Target, a DUF4251 domain-containing protein from Flavobacteriales: MKKSKMLILFLLCFTVSIGFSQEKTRRQIKAEQKIQKQKEVEKLIDSREFQFVARNSNSQSFRMIDLTLNPNFVKFKPDFIKSDMPFFGRGYSGLGYTSDTGLKFEGKPEKYNTKLSNKEYQIKVSVKGQNDFFDLTLLVSFDGSGILTINSNNRAPITYFGEIMPIKEDKKE

Starting binder, a 65-residue, three-helix minibinder: SEEERRMKEFILKYGKKKHFKMAIRLLKALVKEYPNNPDFREQLERIERWHKEYKKELKRREEEQ

Co-folded model of the target and the binder:
Amino acid sequence: MKKSKMLILFLLCFTVSIGFSQEKTRRQIKAEQKIQKQKEVEKLIDSREFQFVARNSNSQSFRMIDLTLNPNFVKFKPDFIKSDMPFFGRGYSGLGYTSDTGLKFEGKPEKYNTKLSNKEYQIKVSVKGQNDFFDLTLLVSFDGSGILTINSNNRAPITYFGEIMPIKEDKKE
Amino acid sequence: SEEERRMKEFILKYGKKKHFKMAIRLLKALVKEYPNNPDFREQLERIERWHKEYKKELKRREEEQ
């Protein structure tokens, strides 16, 4: 019973500007939310200003680095890409202790290309760092879920599972 | 084998929000694009193995209910 009151309140908050869409079915509401999410994702991709935040990696261990002070992101801006991603390989399982010190790089995007295929956005870009060259390939689904592969000259490629979202500046609370 | 069990538990706990098929499509394309780089094929094989283990574990848990 509480859930139905909260649902009604939620729907009222949503319909203030369009009046009384109480007659929409659950299927119609779900479809509209899906389309709205897709539009939000497309807007982020089209702006070329968004971040990818990793949740998991395929290269190793059963846990992500949990510490909120340790970033695991790639920020995409039209003239600037910045990565601060954990790197895990054999012998580097656990908290990410490594001589590789993660995939921290920044630089100007080169050959930035986006295409839509199979209901997924594919973004390919290269970044020339100080000592390395990084090839990034990112797939983004309509719900914002993402798969990112980073290949560099000095490491085996690594694949991350995560999502895209608007950029949040770490210096702002 | 114990590490494999931990990997299965991790995949099932966190991987249900992941798109193994997306990763496989991505890596297959990269293997084609970089045929002389064995690291992409190694990555693809690892992801395919994890996807297979994920499906096996889901089926096993459905049978245990």

The site on the target is mostly the face of a β-sheet. Its middle is greasy, with Leu139, Val140, Ile147 and Phe161, and Phe62 and Met64 lie on a neighboring strand. Charged residues surround this patch: Glu120, Lys124 and Asp143, with Arg55 and Arg63 near Met64. Loops add Ser59, Gln60 and Pro157. In the starting binder, helix 2 covers the greasy middle with Met22, Ala23 and Leu26, while helix 3 reaches the Pro157 loop through Asp39, Phe40 and Gln43. Helix 1 contributes Phe10, against the target's Asn56.

All structures and outcomes here are computed, not measured, and real binding may differ. Each trial is compared with the best design so far.

## Trial 1: H19I

The predicted grip of the H19I variant on the target tightens, and it becomes the best design so far. Binder residue 19 sits on helix 2. His19 hydrogen-bonds to the target's Ser145; Ile19 gives that up and packs against Ile147 and Phe161. The likely reason is that a greasy side chain suits these greasy neighbors better than a polar ring does.

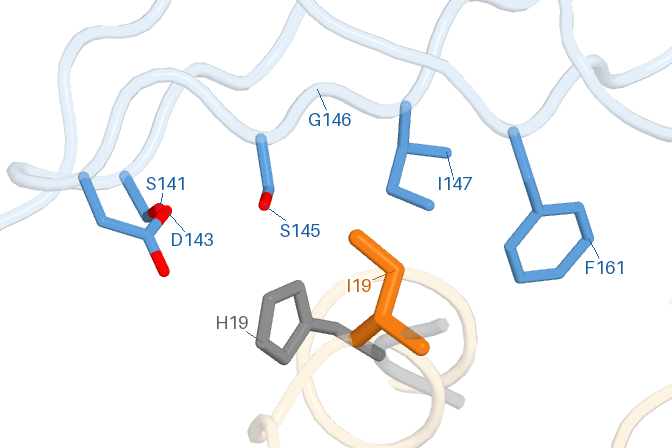
H19I beside the target's Ser145, Ile147 and Phe161, with the old side chain in gray, the new one in orange and the target's residues in blue. In every panel, a dashed line is a polar contact in that particular model; the discussion ignores those that don't recur across predictions.

## Trial 2: R6S/Y14D/F40Y

Probably, R6S/Y14D/F40Y leaves the binder binding the target less tightly, and the edits are dropped. On helix 1, Arg6 packs on Phe62 and bonds to its backbone; Ser6 shifts to Arg63 and the backbone of Met64. Tyr14 trades a bond to the backbone of Gly162 for Asp14's salt bridge with Arg55. On helix 3, Tyr40 keeps Phe40's packing on Asn151 and Pro157 and adds a hydrogen bond to Asn151. Phe10 loses Phe161. The new polar contacts apparently do not compensate, but the trial cannot say which edit costs most.

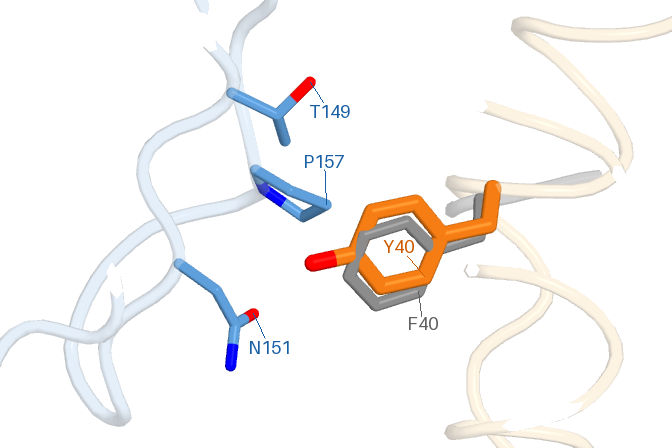
F40Y beside the target's Thr149, Asn151 and Pro157.

## Trial 3: E3L/I19L/R25K

With the best design so far as the baseline, E3L/I19L/R25K is predicted to lower affinity for the target, so it is not kept. Residue 3, near the start of helix 1, has no steady contact before or after. On helix 2, Lys25 preserves Arg25's salt bridge with Glu120. Leu19 still packs on Ile147 but exchanges Phe161 for Ser145, and Phe10 also leaves Phe161. Leucine is as greasy as isoleucine and differs only in shape, so the contacts do not settle the cause.

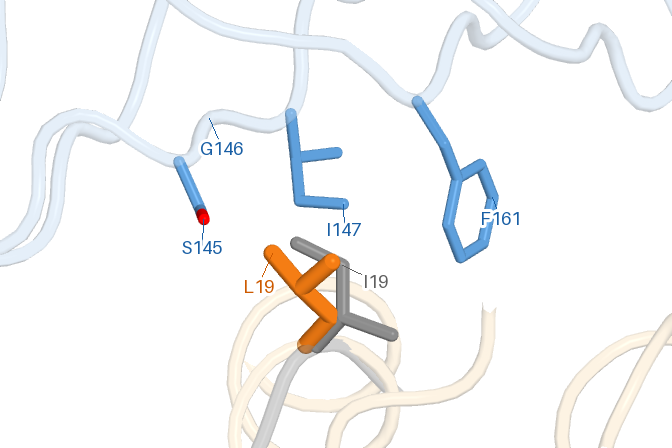
I19L beside the target's Ser145, Ile147 and Phe161.

## Trial 4: L27M/L30R/Q43I

The predicted grip of the L27M/L30R/Q43I variant on the target loosens, and the best design so far stands. On helix 2, residue 27 makes only glancing contact either way, while Arg30 swaps Leu30's packing on Thr149 for a hydrogen bond to Thr137. On helix 3, Gln43 bonds to Thr159 and to the backbone of Pro157; Ile43 packs on Ser59, Gln60 and Pro157 instead. Ile47 also loses Phe161. One plausible cost is that isoleucine's side chain cannot hydrogen-bond, though the edits are not separated.

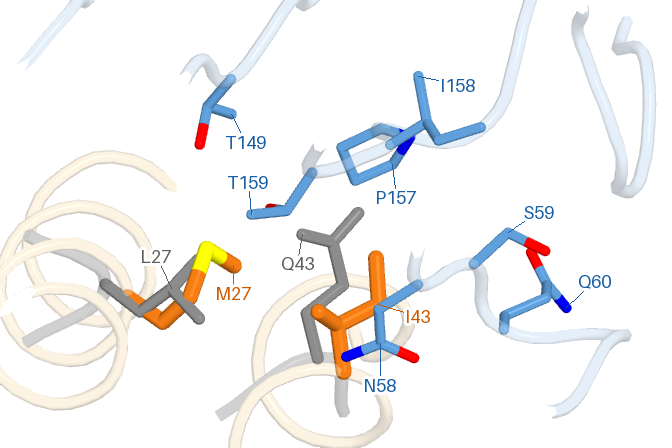
Q43I and L27M beside the target's Asn58, Gln60, Pro157 and Thr159.

## Trial 5: Y14V/A23T/L27A

Probably, Y14V/A23T/L27A leaves the binder binding the target just as tightly, and the best design so far is unchanged. Val14 gives up Tyr14's bond to the backbone of Gly162 and packs on Phe161. Thr23, on helix 2, keeps Phe161 but loses Ile147, and Ala27 loses its slight contacts. Elsewhere, Arg6 gains a bond to the backbone of Ser61, while Gln43 loses its bond to the backbone of Pro157. Gains and losses seem to offset each other.

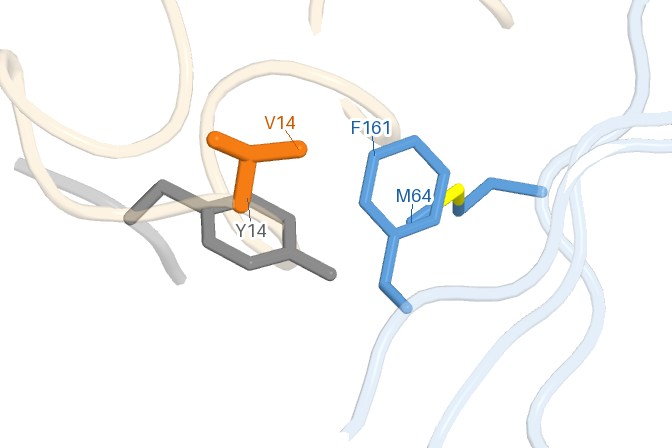
Y14V beside the target's Met64 and Phe161, with the old binder laid onto the new pose.

## Trial 6: Q43R

With the best design so far as the baseline, Q43R is predicted to lower affinity for the target, and glutamine stays. Arg43 keeps the hydrogen bond to the backbone of Pro157 but loses the one to Thr159. Lys18 gains a salt bridge with Asp143, yet Ile19 and Ala23 both leave Ile147. Because this edit stands alone, the predicted loss belongs to it. Arginine is longer than glutamine and charged, which may suit this pocket of polar groups less well.

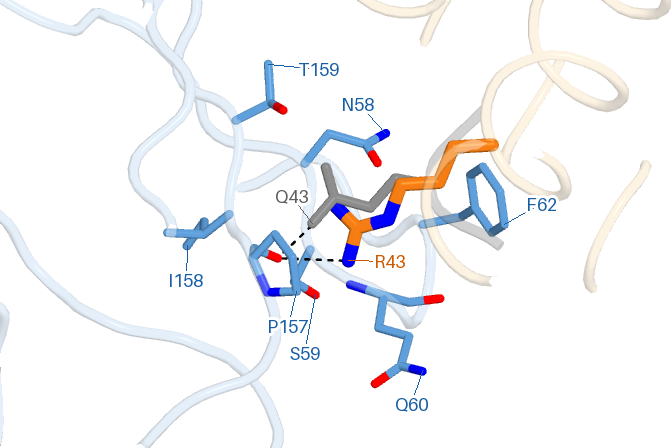
Q43R beside the target's Asn58, Pro157 and Thr159.

## Trial 7: R6F/R46L/I47Q

The predicted grip of the R6F/R46L/I47Q variant on the target loosens, and none of the three edits is carried forward. Phe6 leaves Phe62 for Met64 and Asp66. On helix 3, Arg46 bonds to the backbone of Asn58 and packs on Ser59 and Gln60; Leu46 packs on Asn58 and Phe62. Ile47 packs on Asn58 and Phe161, whereas Gln47 only hydrogen-bonds to Asn58. Placing a polar side chain where a greasy one met Phe161 may be part of the cost, but the edits are not separated.

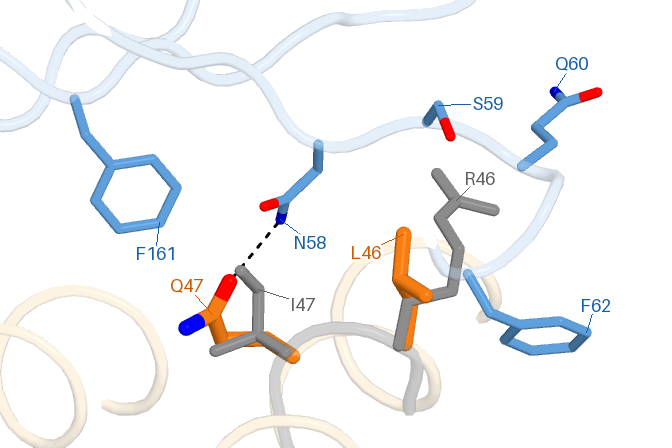
R46L and I47Q beside the target's Asn58, Gln60, Phe62 and Phe161.

## Trial 8: L30K

Probably, L30K leaves the binder binding the target more tightly, and it becomes the best design so far. Leu30, on helix 2, packs on Thr149. Lys30 turns to Thr137, packing on it and hydrogen-bonding to it, despite lying near the like-charged Lys124. Lys13 and Tyr14 gain Met64, and Lys18 gains a salt bridge with Asp143, while Ile19 and Ala23 lose Ile147. A polar partner for Thr137 may explain the gain; Arg30 made the same bond in trial 4, but alongside other edits.

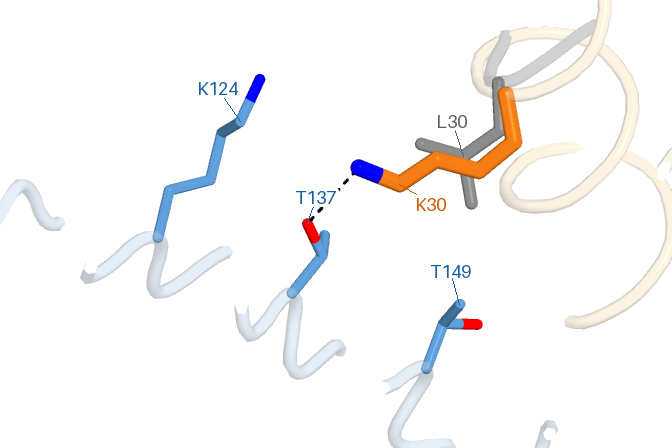
L30K beside the target's Lys124, Thr137 and Thr149.

## Trial 9: K18E/W50Y

With the best design so far as the baseline, K18E/W50Y is predicted to keep affinity for the target at baseline, and neither edit is adopted. On helix 2, Lys18 has a salt bridge with Asp143; Glu18, negative like Asp143, has no steady contact. On helix 3, Trp50 packs on Phe62 and Tyr50 does not. Nearby Lys16 picks up the salt bridge with Asp143, which may make up for the lost lysine.

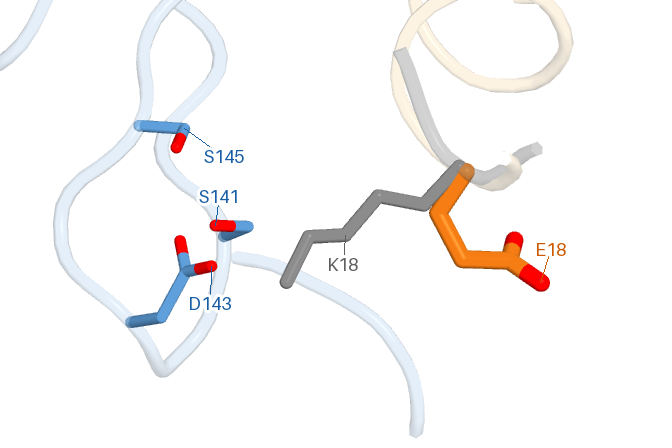
K18E beside the target's Ser141, Asp143 and Ser145.

## Trial 10: I19Y/M22I

The predicted grip of the I19Y/M22I variant on the target loosens markedly, and the best design so far remains. Tyr19 leaves Phe161, packs on Ser145 and Ile147, and bonds to the backbone of Gly162. Ile22, one turn along helix 2, keeps Glu120 and Leu139 and gains Ile147, but loses Val140 and Ser141. Lys13 and Tyr14 also lose Met64. Isoleucine is shorter than methionine and may fill the greasy middle less fully, but the share owed to each edit is unknown.

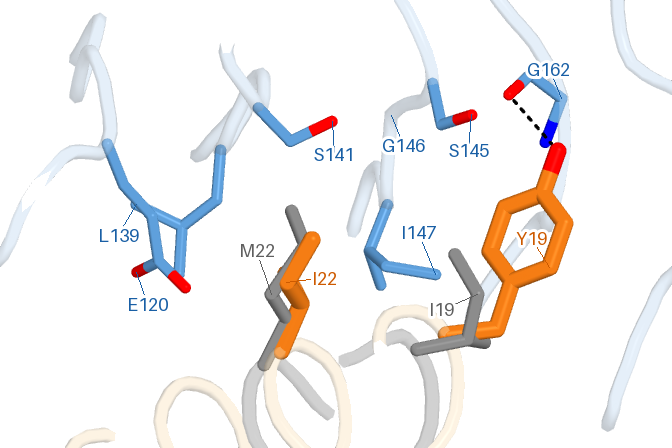
M22I and I19Y beside the target's Glu120, Leu139, Ser145, Ile147 and Gly162.

## Trial 11: Y14E/L26A

Probably, Y14E/L26A leaves the binder binding the target much less tightly, so both edits are set aside. Tyr14 packs on Arg55 and Met64, while Glu14 has no steady contact. Leu26, central on helix 2, packs on Thr137, Leu139 and Ile147; Ala26 retains only Leu139. The whole binder shifts on the target, and Lys18 loses its salt bridge with Asp143. Alanine is probably too small to fill leucine's place, though Y14E may share the blame.

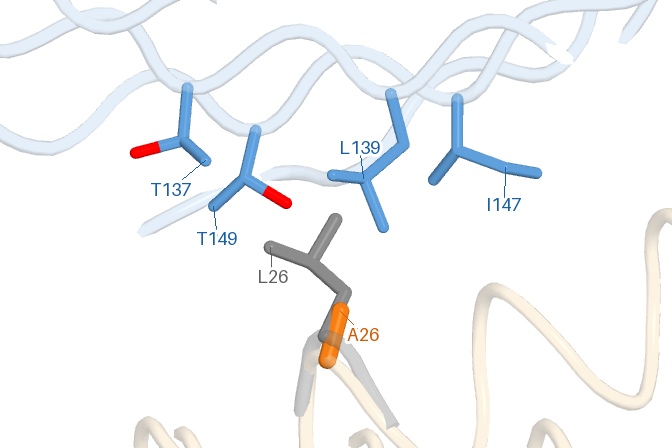
L26A beside the target's Thr137, Leu139, Ile147 and Thr149.

## Trial 12: R6E/I19R/Q43E

With the best design so far as the baseline, R6E/I19R/Q43E is predicted to lower affinity for the target, and the trio is dropped. Glu6 gains a salt bridge with Arg63, where Arg6 made only slight contact with Ser61 and Phe62. Arg19 merely grazes the surface on which Ile19 packed against Phe161. Glu43 bonds to Thr159, side chain and backbone, but loses Asn58 and the backbone of Pro157. A charged side chain at 43 may again fit less well than glutamine, but the edits cannot be told apart.

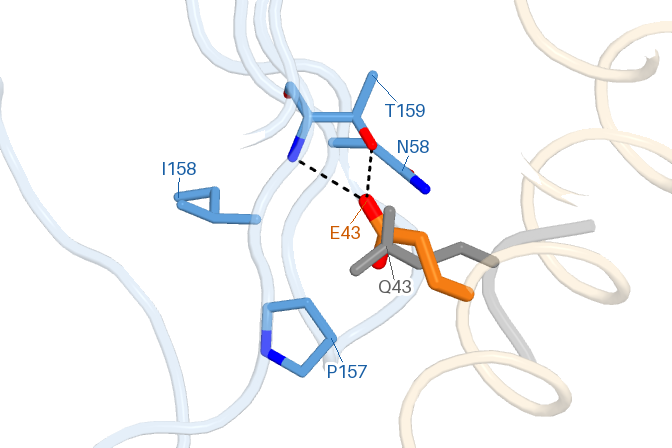
Q43E beside the target's Asn58, Pro157 and Thr159.

## Trial 13: E2Q/E33I/Q43P

The predicted grip of the E2Q/E33I/Q43P variant on the target loosens markedly, and the best design so far stands. Before the edits, Glu2 has no steady contact, Glu33 on helix 2 forms a salt bridge with Lys124, and Gln43 holds Asn58, Thr159 and the backbone of Pro157. Afterwards the modelled placement is too uncertain for any contact to be read. Proline tends to disrupt helices, so Q43P is a reasonable suspect, but not a proven one.

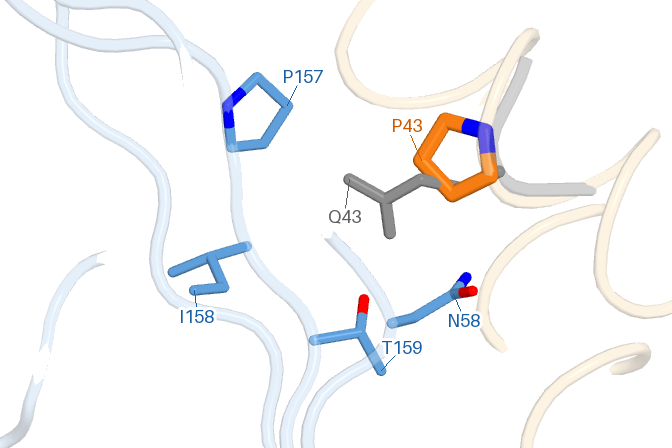
Q43P beside the target's Asn58, Pro157 and Thr159, with the variant laid onto the earlier design's pose.

## Trial 14: L12A/I19R/W50Y

Probably, L12A/I19R/W50Y leaves the binder binding the target just as tightly, and the best design so far does not change. Residue 12 on helix 1 has no steady contact in either form. Arg19 loses Phe161 and only brushes Ser145 and Ile147. Tyr50 packs on Met64 where Trp50 packed on Phe62. Lys18 also loses its salt bridge with Asp143. The contacts do not explain why these losses carry no predicted penalty.

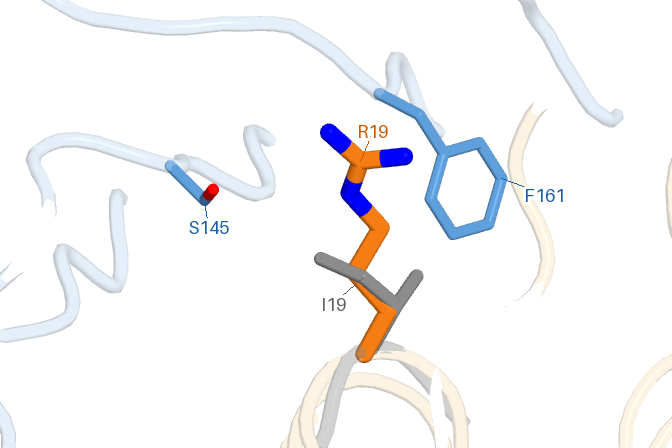
I19R beside the target's Ser145 and Phe161.

## Trial 15: R6E/F40W

With the best design so far as the baseline, R6E/F40W is predicted to raise affinity for the target, and the pair becomes the best design so far. Glu6 makes only slight contact, now with Phe62 and Arg63. Trp40 keeps all of Phe40's packing, on Thr149, Asn151 and Pro157, and adds a hydrogen bond to Asn151. Leu26 gains Thr149, and Arg46 gains a bond to the backbone of Gln60. Tryptophan's large aromatic surface with a polar group may suit this mixed spot, though R6E could also contribute.

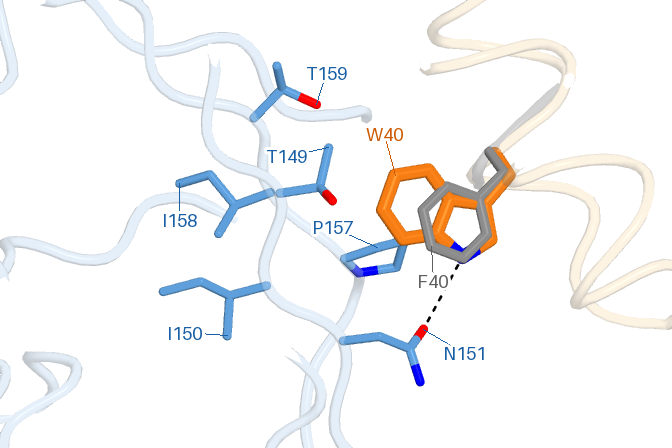
F40W beside the target's Thr149, Asn151 and Pro157.

## Trial 16: K18H

The predicted grip of the K18H variant on the target neither tightens nor loosens, and lysine stays. Lys18 packs on Ser141 and forms a salt bridge with Asp143; His18 makes a hydrogen bond to Asp143 instead. Lys16 gains its own salt bridge with Asp143, and Glu3 gains Phe62. As in trial 9, Lys16 may cover for the missing lysine.

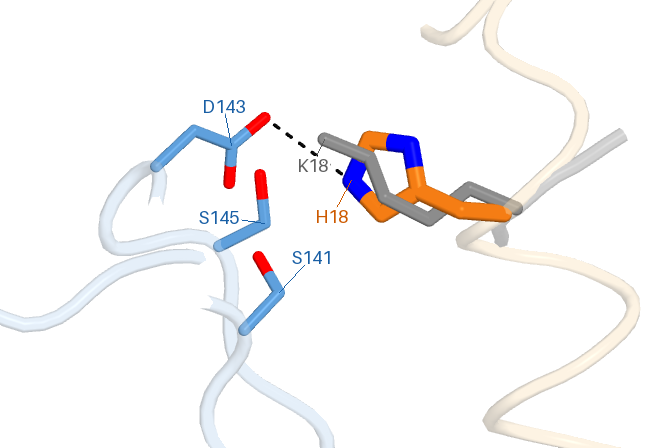
K18H beside the target's Ser141, Asp143 and Ser145.

## Trial 17: W50Y/E53K/K55Y

Probably, W50Y/E53K/K55Y leaves the binder binding the target more tightly, and it becomes the best design so far. All three residues lie on helix 3, and none has a steady contact before or after. The visible changes are elsewhere: Glu3 now packs on Ser61 and Phe62 and bonds to the backbone of Phe62, while Glu33 loses its salt bridge with Lys124. The contacts do not show how the edits bring this about.

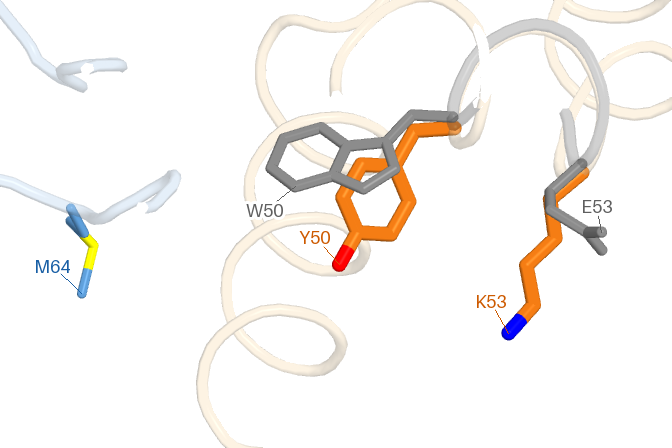
W50Y and E53K beside the target's Met64.

## The final design and what the target wants

The best design overall is the one from trial 17, predicted to bind far more tightly than the starting binder. It carries R6E, H19I, L30K, F40W, W50Y, E53K and K55Y: SEEEREMKEFILKYGKKKIFKMAIRLLKAKVKEYPNNPDWREQLERIERYHKKYYKELKRREEEQ

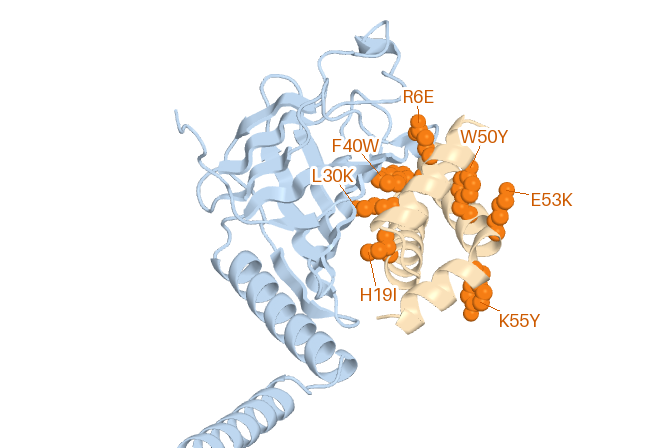
The whole final complex, with the target in pale blue, the binder in pale orange, and the side chains that differ from the start as orange spheres.

The predictions favor a greasy ridge on helix 2 against the middle of the sheet. Met22 and Leu26 cover Leu139 and Ile147, and replacing either belonged to a sharply weaker variant, always with a second edit. At 19, isoleucine against Phe161 beat histidine on its own. Leucine, tyrosine and arginine never improved on it, though arginine once cost nothing in mixed company.

Around the ridge, charge and polarity should match the target. Residue 25 wants a positive side chain for Glu120. Asp143 favors a lysine nearby, but 16 and 18 seem able to stand in for each other. Lysine at 30 suits Thr137, even close to Lys124.

On helix 3, position 43 is the most demanding: glutamine bonds to Thr159 and the Pro157 loop, and arginine alone weakened the prediction. Isoleucine, glutamate and proline appeared only in weaker variants, each with other edits. A large aromatic at 40 suits Asn151 and Pro157, with tryptophan the favored choice, while Arg46 and Ile47 are best left alone until tested singly.

Helix 1 gives less certain lessons. Glutamate at 6 can face Arg63, but it appeared in both a stronger and a weaker variant. Position 14 tolerated valine, while its acidic replacements came only in weaker sets. What to avoid, on these predictions, is shrinking the greasy ridge, putting charge or proline at 43, and reading a result from grouped edits as the verdict on any one of them.